# Redesigning a minibinder against a phage tail assembly protein

The target is a phage tail assembly protein from Mycobacteroides, possibly a single domain of it.

Target sequence: MSNTFSLDDIRDAARRKFCPLKISLSDGSEVELRGFIRLDESERGIVKDSIEILKPLMESESADEIPEEDKALIAEALIDVIAAIAGKGGDQLVEELGTEFPVLLHVFETWMVESRLGEAEPSQTS

Starting binder: SKTKKEKIKEKIEKIRELAKKTKDSSKIQAMLDALENVDVDEYTDLFFLYLIPLYFFLLKLIKNGGDDKEIKRKIMKILREIVKIVESDDNQ

Computed backbone of the complex, before any changes:
């Protein structure tokens, strides 16, 4: 048995660190880009697979410009990540976003910066 | 000897100093803040996931030109060094 302060406080602190980004779709509905910690095992698997596709493209000593064939591969991987992060409504969101690399990258950048994901807070006191 | 986290923190600070010399410092600093908030030992996949948009953001900026593109290339090189640190089993 624990008091509600202890457990609920831990949950609330984690949620404050992982603020969702909400995107309005053309039909007036909203899709939430959730914090990474809220993804389930299947969704995290999709993200991990996409990282493995993207990581070699990042590690190369590429030219100043991303090759067109790599842009398509990056776009597909970003689409998979965005859909997984969104969960419900994710397929509709990525359909509306399309496959343009600058658009997909911007959504990802915004999610990264606005959600402030990852770092645990220091030990809490009541 | 330095830990993985300490090595990464040193690299991020170097990136912050270089970014101050670019016209895109505000955005780069925001992305570095997000990256630094991730505990690389607990959330390694998320840390990589955050490196990706930062790297490709810099590539996009270099394509757009400007007199700061060599600084951006230096930053990208340091990001690749961070990837190697994260992946090394004995890089402490």
């Amino acid at each position: 048995m624990s008091n509600t302060f202890s457990l609920d406080d831990i949950r609330d602190a984690a949620r404050r660190k992982f603020c969702p980004l909400k995107i309005s779709l053309s039909d007036g509905s909203e899709v939430e880009l959730r914090g990474f910690i809220r993804l389930d095992e299947s969704e995290r698997g999709i993200v991990k697979d996409s990282i493995e596709i993207l990581k070699p493209l990042m590690e190369s000593e590429s030219a100043d410009e991303i090759p067109e064939e790599d842009k398509a591969l990056i776009a597909e991987a970003l689409i998979d990540v965005i859909a997984a992060i969104a969960g419900k409504g994710g397929d509709q969101l990525v359909e509306e976003l399309g496959t343009e690399f600058p658009v997909l990258l911007h959504v990802f950048e915004t999610w990264m910066v606005e959600s402030r994901l990852g770092e645990a807070e220091p030990s809490q006191t009541s | 000897s330095k830990t993985k986290k300490e090595k990464i923190k040193e690299k991020i600070e170097k990136i912050r100093e270089l970014a101050k010399k670019t016209k895109d410092s505000s955005k780069i600093q925001a992305m570095l803040d997000a990256l630094e908030n991730v505990d690389v030992d607990e959330y390694t996949d998320l840390f990589f996931l955050y490196l990706i948009p930062l790297y490709f953001f810099l590539l996009k900026l270099i394509k757009n030109g400007g007199d700061d593109k060599e600084i951006k290339r230096k930053i990208m090189k340091i990001l690749r060094e961070i990837v190697k640190i994260v992946e090394s089993d004995d890089n402490q």

All structures and outcomes here are computed rather than measured, with each effect judged by comparing predicted interfaces.

## Trial 1: Glu36 and Leu46

Changing the binder's Glu36 to Thr and Leu46 to Ser is expected to weaken the complex. Position 36 has no stable contact either way. Leu46, in the binder's third helix, rests against target Phe36 and Trp111, whereas serine keeps only Phe36. A small polar side chain probably covers this aromatic patch poorly. The starting binder remains the working design.

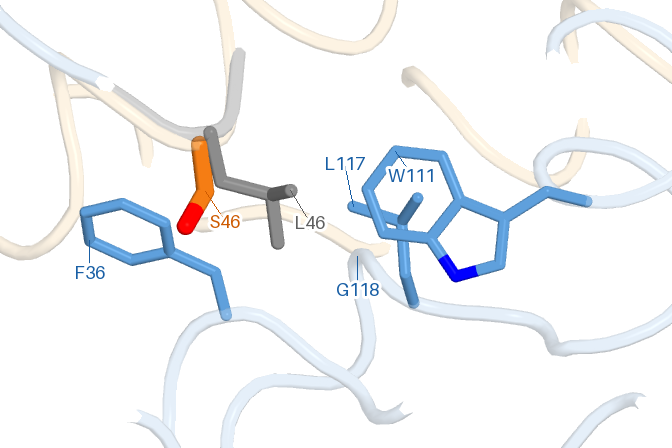
Leu46 to Ser near target Phe36 and Trp111, with the old side chain gray, the new one orange and target residues blue. Each close-up shows one of several predicted models, with close polar atoms joined by dashes; some don't hold up in repeat predictions, and the text doesn't count them.

## Trial 2: Asn37 and Arg73

Asn37 to Lys with Arg73 to Leu is a probable impairment. Position 37 only grazes target Glu119, before and after. Arg73, in the binder's fourth helix, forms a salt bridge with target Asp64, which uncharged leucine cannot replace. That loss is the likelier cause, and the pair is dropped.

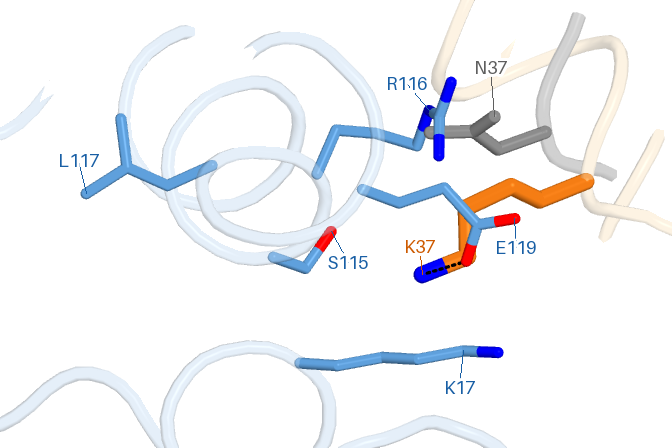
Asn37 to Lys beside target Arg116 and Glu119.

## Trial 3: Asp45 and Tyr55

Once Asp45 to Glu and Tyr55 to Leu are introduced, predicted binding is weaker. Asp45 lies against target Ile51, which the longer glutamate merely brushes. Tyr55 touches target Met58 and hydrogen-bonds to the backbone of Met58 and Ser60. Leucine keeps the nonpolar contact but has no hydroxyl for those bonds. Either change could be responsible, and neither is kept.

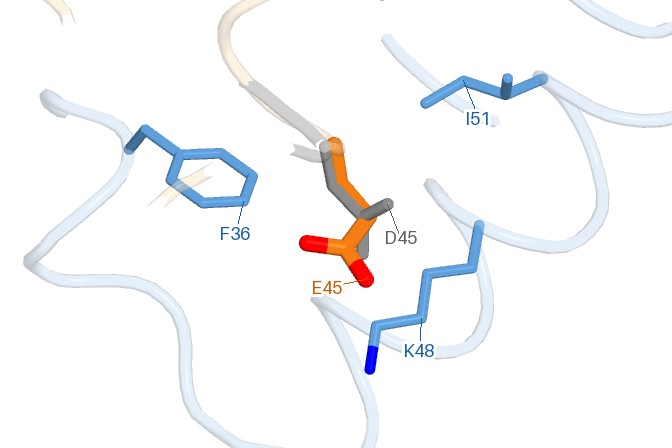
Asp45 to Glu among target Phe36, Lys48 and Ile51.

## Trial 4: Arg73 and Arg80

The prediction places Arg73 to Val with Arg80 to Glu below the working design. The bridge to target Asp64 disappears again. Arg80 lies against target Glu59, while its replacement hardly reaches the target. Removing positive charge beside this acidic loop plausibly hurts, so both arginines stay.

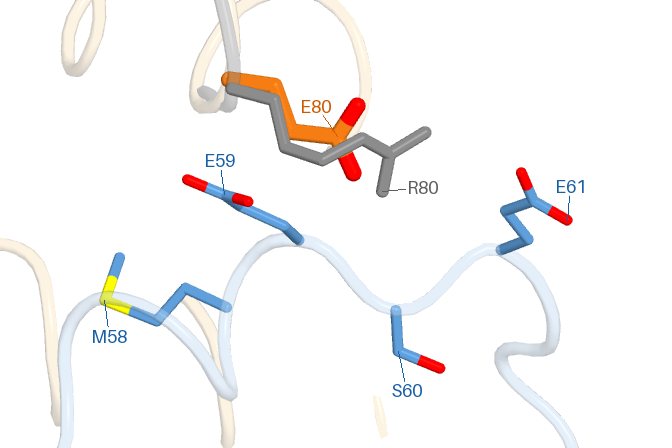
Arg80 to Glu beside target Met58, Glu59, Ser60 and Glu61.

## Trial 5: Val38 and Leu51

Val38 to Lys with Leu51 to Asn seems, in the model, to hurt binding badly. No reliable binding arrangement emerges, so only the old contacts can guide us. Val38, in a binder loop, has no lasting target contact, while Leu51 meets target Met58. Polar asparagine may spoil that contact or the binder's own packing. Both changes are discarded.

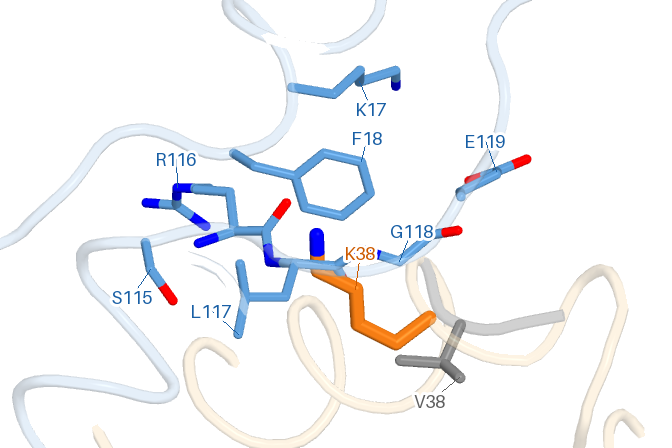
Val38 to Lys, overlaid on the earlier pose, near target Lys17, Phe18 and Arg116.

## Trial 6: Leu49 and Ile52

Leu49 to His with Ile52 to Val is expected to weaken the complex greatly, and the model cannot place the binder with confidence. Leu49 normally nestles among target Val47, Ile51, Val81, Phe108 and Trp111, and Ile52 touches target Leu54. A polar ring probably suits that hydrophobic pocket poorly, and valine has less reach than isoleucine. The working design stands.

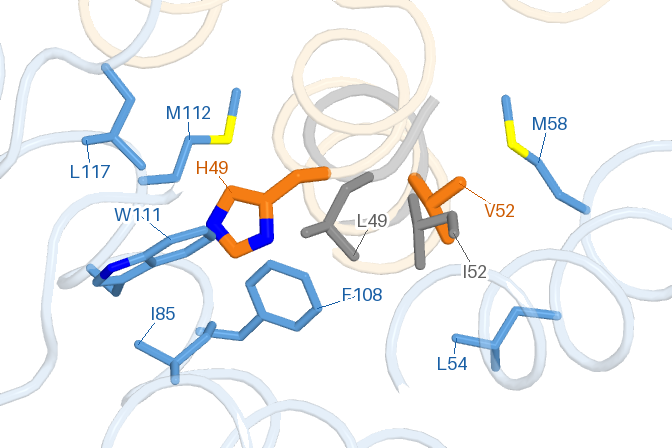
Leu49 to His and Ile52 to Val, overlaid on the earlier pose, near target Leu54, Phe108 and Trp111.

## Trial 7: Tyr50 and Lys63

Tyr50 to Leu with Lys63 to Phe probably impairs binding. Leucine retains the tyrosine's contacts with target Trp111 and Met112. Phenylalanine removes a like-charge approach to target Lys71 and touches target Glu65. These contacts do not explain the decline, although binder Tyr55 also loses its bond to target Ser60. Neither change is kept.

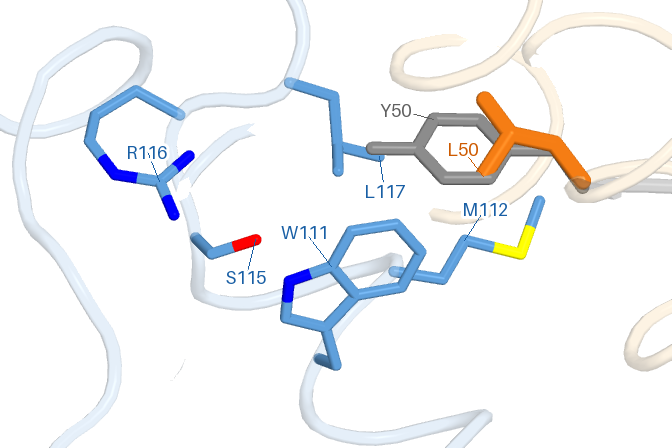
Tyr50 to Leu beside target Trp111 and Met112.

## Trial 8: Ala30 and Lys69

With Ala30 to Val and Lys69 to His, predicted binding is neither clearly tighter nor weaker. Valine, in the binder's second helix, touches target Val113 just as alanine does. Histidine gives up only a faint contact with target Asp64. Both sites appear to tolerate these changes, but the working design stays as it is.

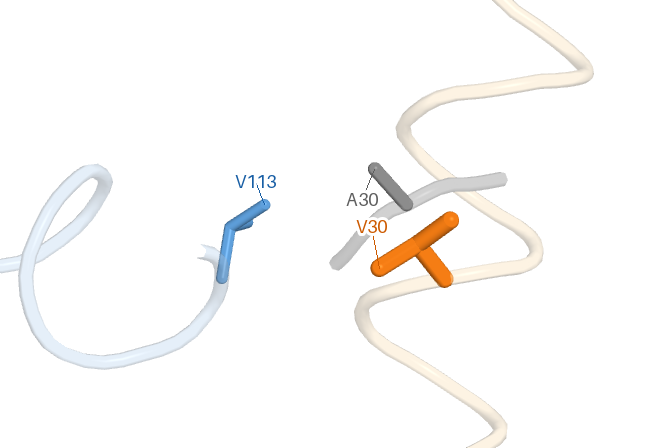
Ala30 to Val beside target Val113.

## Trial 9: Tyr55 and Ile62

Tyr55 to Glu with Ile62 to Trp is predicted to fall below the working design. Glutamate still touches target Met58 but, like leucine earlier, loses the backbone hydrogen bonds. Tryptophan finds no steady partner where Ile62 grazed target Asp64. The pair is dropped, and the repeated pattern suggests that the tyrosine's hydroxyl matters.

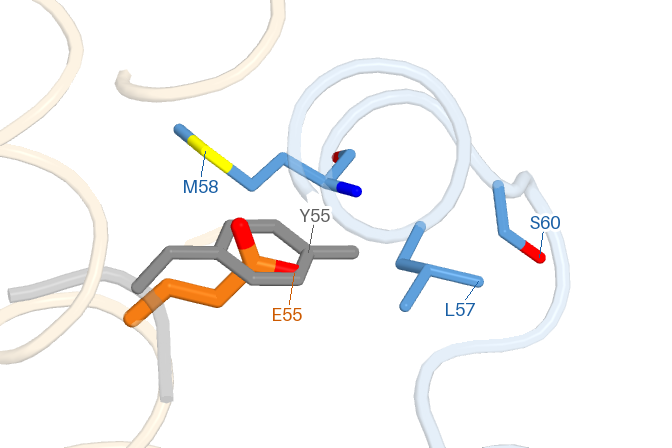
Tyr55 to Glu near target Leu57, Met58 and Ser60.

## Trial 10: Leu49 and Ile52

Leu49 to Phe with Ile52 to Met looks very harmful to predicted binding. Phenylalanine keeps target Val47 and Trp111 but loses Ile51, Val81 and Phe108. Methionine adds target Ile51 and Met58 to the existing Leu54 contact, yet the pair fails to compete and is discarded. Both replacements are hydrophobic, which suggests that shape matters here too.

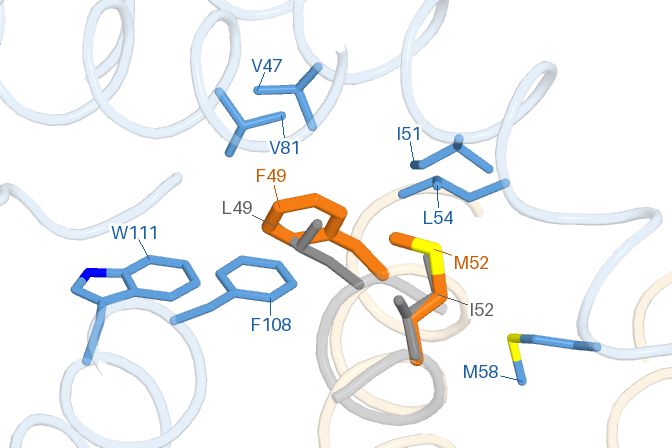
Leu49 to Phe and Ile52 to Met among target Val47, Ile51, Leu54 and Trp111.

## Trial 11: Asp33 and Glu87

Asp33 to Pro with Glu87 to Trp is expected to weaken the complex severely, leaving no dependable pose. Asp33 scarcely reaches target Arg116, but proline could disrupt the binder's second helix. Tryptophan cannot reproduce the salt bridge from Glu87 to target Lys55. The two effects cannot be separated, and neither change is kept.

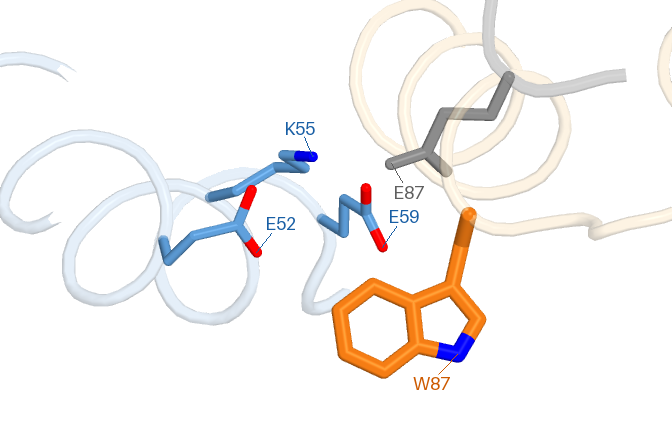
Glu87 to Trp, overlaid on the earlier pose, near target Glu52, Lys55 and Glu59.

## Trial 12: Leu35 and Leu51

Leu35 to Lys with Leu51 to Lys is probably a major impairment, again without a trustworthy pose. Leu35 only skims target Met112, and Leu51 contacts target Met58. Such modest contacts hardly explain the result, so the new charges may be disturbing the binder's own core. Both leucines stay.

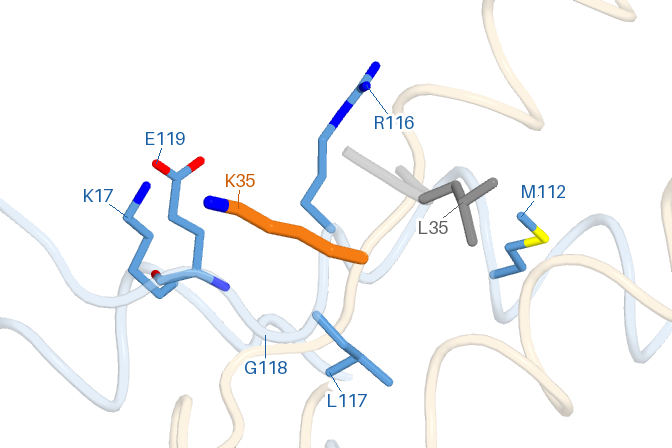
Leu35 to Lys, overlaid on the earlier pose, near target Met112 and Arg116.

## Trial 13: Asp39 and Pro53

Once Asp39 to Glu and Pro53 to Lys are introduced, the modelled binding is far weaker. Position 39 stays out of steady contact. Pro53 sits against target Phe108 and Met112, whereas lysine, in a shifted pose, bonds to the target backbone around Met112 and forms a salt bridge with Glu119. Binder Lys27 meanwhile loses its bridge to target Glu109. The new polar contacts apparently cannot repay the displacement, and the pair is dropped.

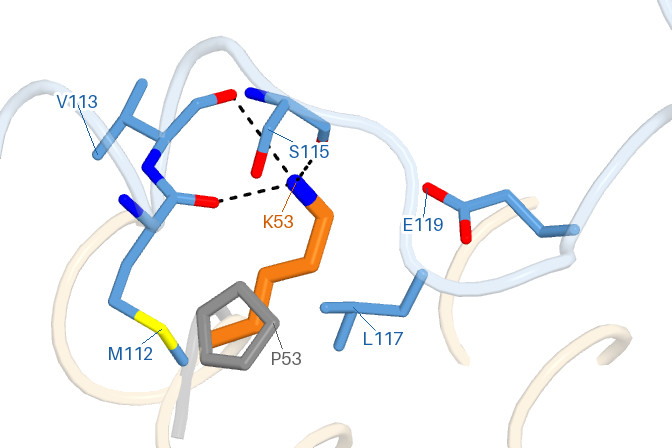
Pro53 to Lys, with the old binder overlaid on the new pose, near target Met112, Val113 and Glu119.

## Trial 14: Phe48 and Phe56

The prediction places Phe48 to Tyr with Phe56 to Leu above the working design. Tyrosine keeps the contacts with target Ile51 and Lys55. Leucine holds target Leu57, Phe101 and Leu105 while giving up Ile74. Elsewhere, binder Lys63 no longer crowds the like-charged target Lys71. The smaller leucine may let the helix settle more comfortably, though neither change can be credited alone. Both enter the working design.

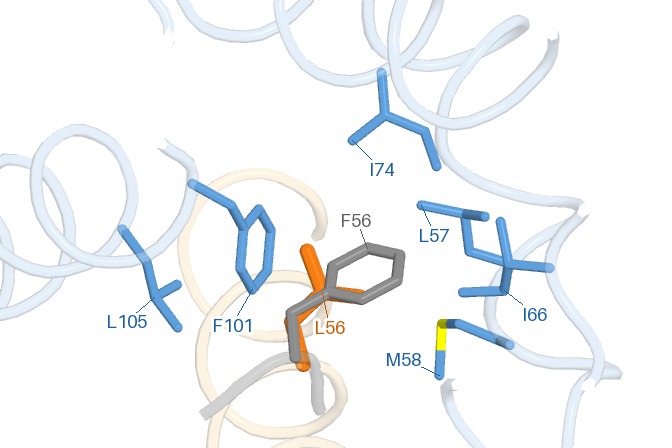
Phe56 to Leu among target Leu57, Ile74, Phe101 and Leu105.

## Trial 15: Ala34 and Asp45

Ala34 to Ile with Asp45 to Glu seems to hurt predicted binding. Isoleucine reaches beyond target Met112 to Val113 and Arg116, and glutamate touches target Phe36 and Lys48 as well as Ile51. However, binder Lys27 and Ala30 lose their packing against target Glu109 and Val113, respectively. The added bulk may nudge the second helix away. Neither change is kept.

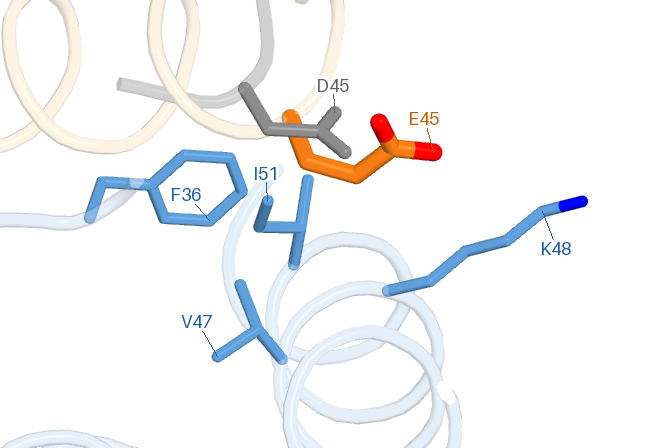
Asp45 to Glu near target Phe36, Val47, Lys48 and Ile51.

## Trial 16: Pro53 and Phe57

Pro53 to Ile with Phe57 to Ile is expected to strengthen the complex. In the working design, Pro53 touches target Phe108, and isoleucine extends this to Met112. Position 57 stays against target Glu109. Unlike the earlier lysine, isoleucine at 53 matches its nonpolar surroundings, and it restores the backbone hydrogen that proline lacks, which may steady the helix. The gain belongs to the pair, and both are carried forward.

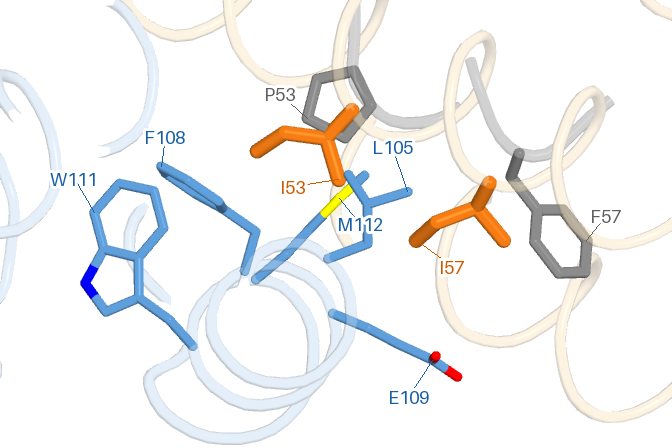
Pro53 to Ile and Phe57 to Ile beside target Phe108, Glu109 and Met112.

## Trial 17: Leu46 and Leu49

Leu46 to Lys with Leu49 to Gln is a probable large setback. Between them, the leucines cover target Phe36, Ile51, Val81 and Trp111. With polar replacements the binder docks differently, and glutamine hydrogen-bonds to target Ser42 and touches Ile46. The original site seems to depend on nonpolar anchors, so the leucines stay.

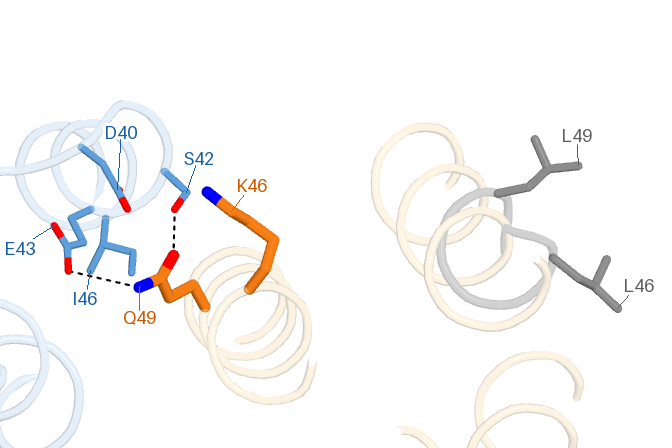
Leu49 to Gln and Leu46 to Lys, with the old binder overlaid on the new pose, near target Ser42 and Ile46.

## Trial 18: Ile52 and Leu56

With Ile52 to Asn and Leu56 to Phe, predicted binding is much weaker and no convincing pose remains. Ile52 now lies against target Ile51, Leu54 and Met58, and Leu56 against target Leu57, Ile66, Leu78 and Leu105. Since the starting binder accommodates phenylalanine at 56, burying a polar asparagine is the likelier problem. The pair is discarded.

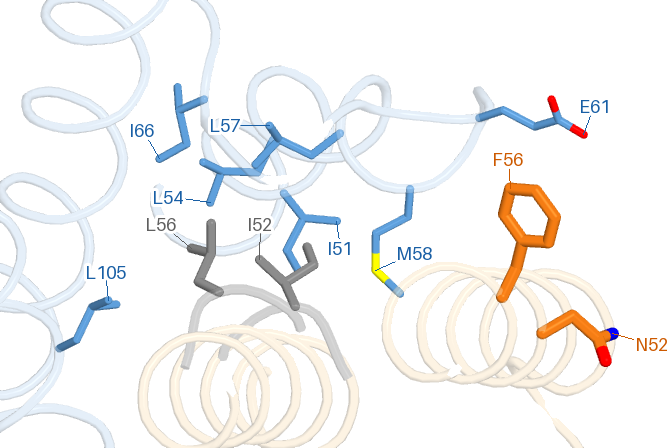
Leu56 to Phe and Ile52 to Asn, overlaid on the earlier pose, near target Leu54, Leu57 and Leu105.

## Trial 19: Tyr50 and Leu56

Tyr50 to Lys with Leu56 to Ala is predicted to fall far below the working design, with no reliable placement. Lysine would bring charge to target Trp111 and Met112, and alanine would leave a gap beside target Leu57 and Leu105. Either could explain the loss, and neither is kept.

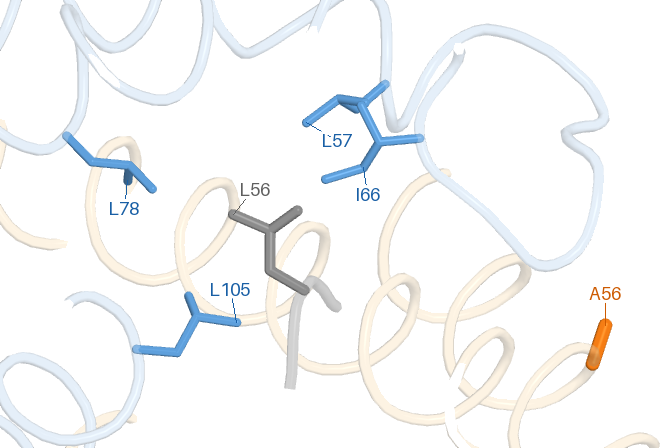
Leu56 to Ala, overlaid on the earlier pose, among target Leu57, Ile66, Leu78 and Leu105.

## The final design

The best design combines Phe48 to Tyr, Pro53 to Ile, Phe56 to Leu and Phe57 to Ile. It is predicted to bind far better than the starting binder, with a confidently modelled interface.

Final sequence: SKTKKEKIKEKIEKIRELAKKTKDSSKIQAMLDALENVDVDEYTDLFYLYLIILYLILLKLIKNGGDDKEIKRKIMKILREIVKIVESDDNQ

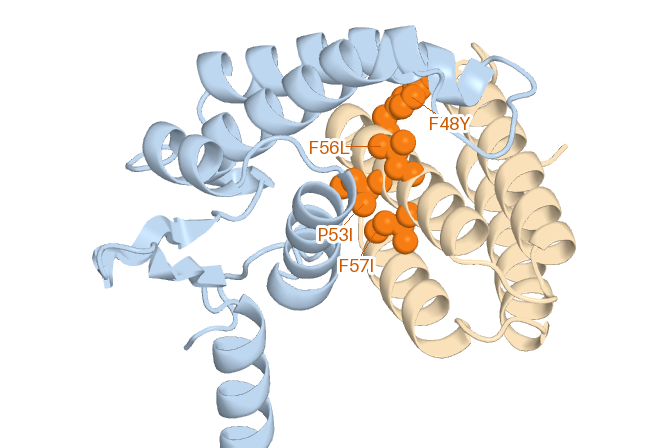
The final complex, with the target pale blue, the binder pale orange and the changed side chains as orange spheres.

## What this target wants

The predictions favor a hydrophobic face on the binder's third helix, though paired changes make each position's role an inference. Leucines at 46 and 49 cover target Phe36, Ile51 and Trp111, and Ile52 meets target Leu54 and Met58. Tyr50 and Ile53 lie against target Met112, while Leu56 fits beside target Leu57 and Leu105. Tyr48 and Ile57 flank this face, and position 51 is best left as leucine.

At the rim, the predictions favor a hydrogen-bonding tyrosine at 55, which reaches target Ser62 in the final model. They also favor complementary charges: binder Lys27 with target Glu109, Asp45 with target Lys48, Arg73 with target Asp64, and Glu87 with target Lys55.

They argue against polar or charged replacements in the hydrophobic face, a ring at 49, alanine at 56, proline in the contacting helices, and bulk added simply to touch more of the target.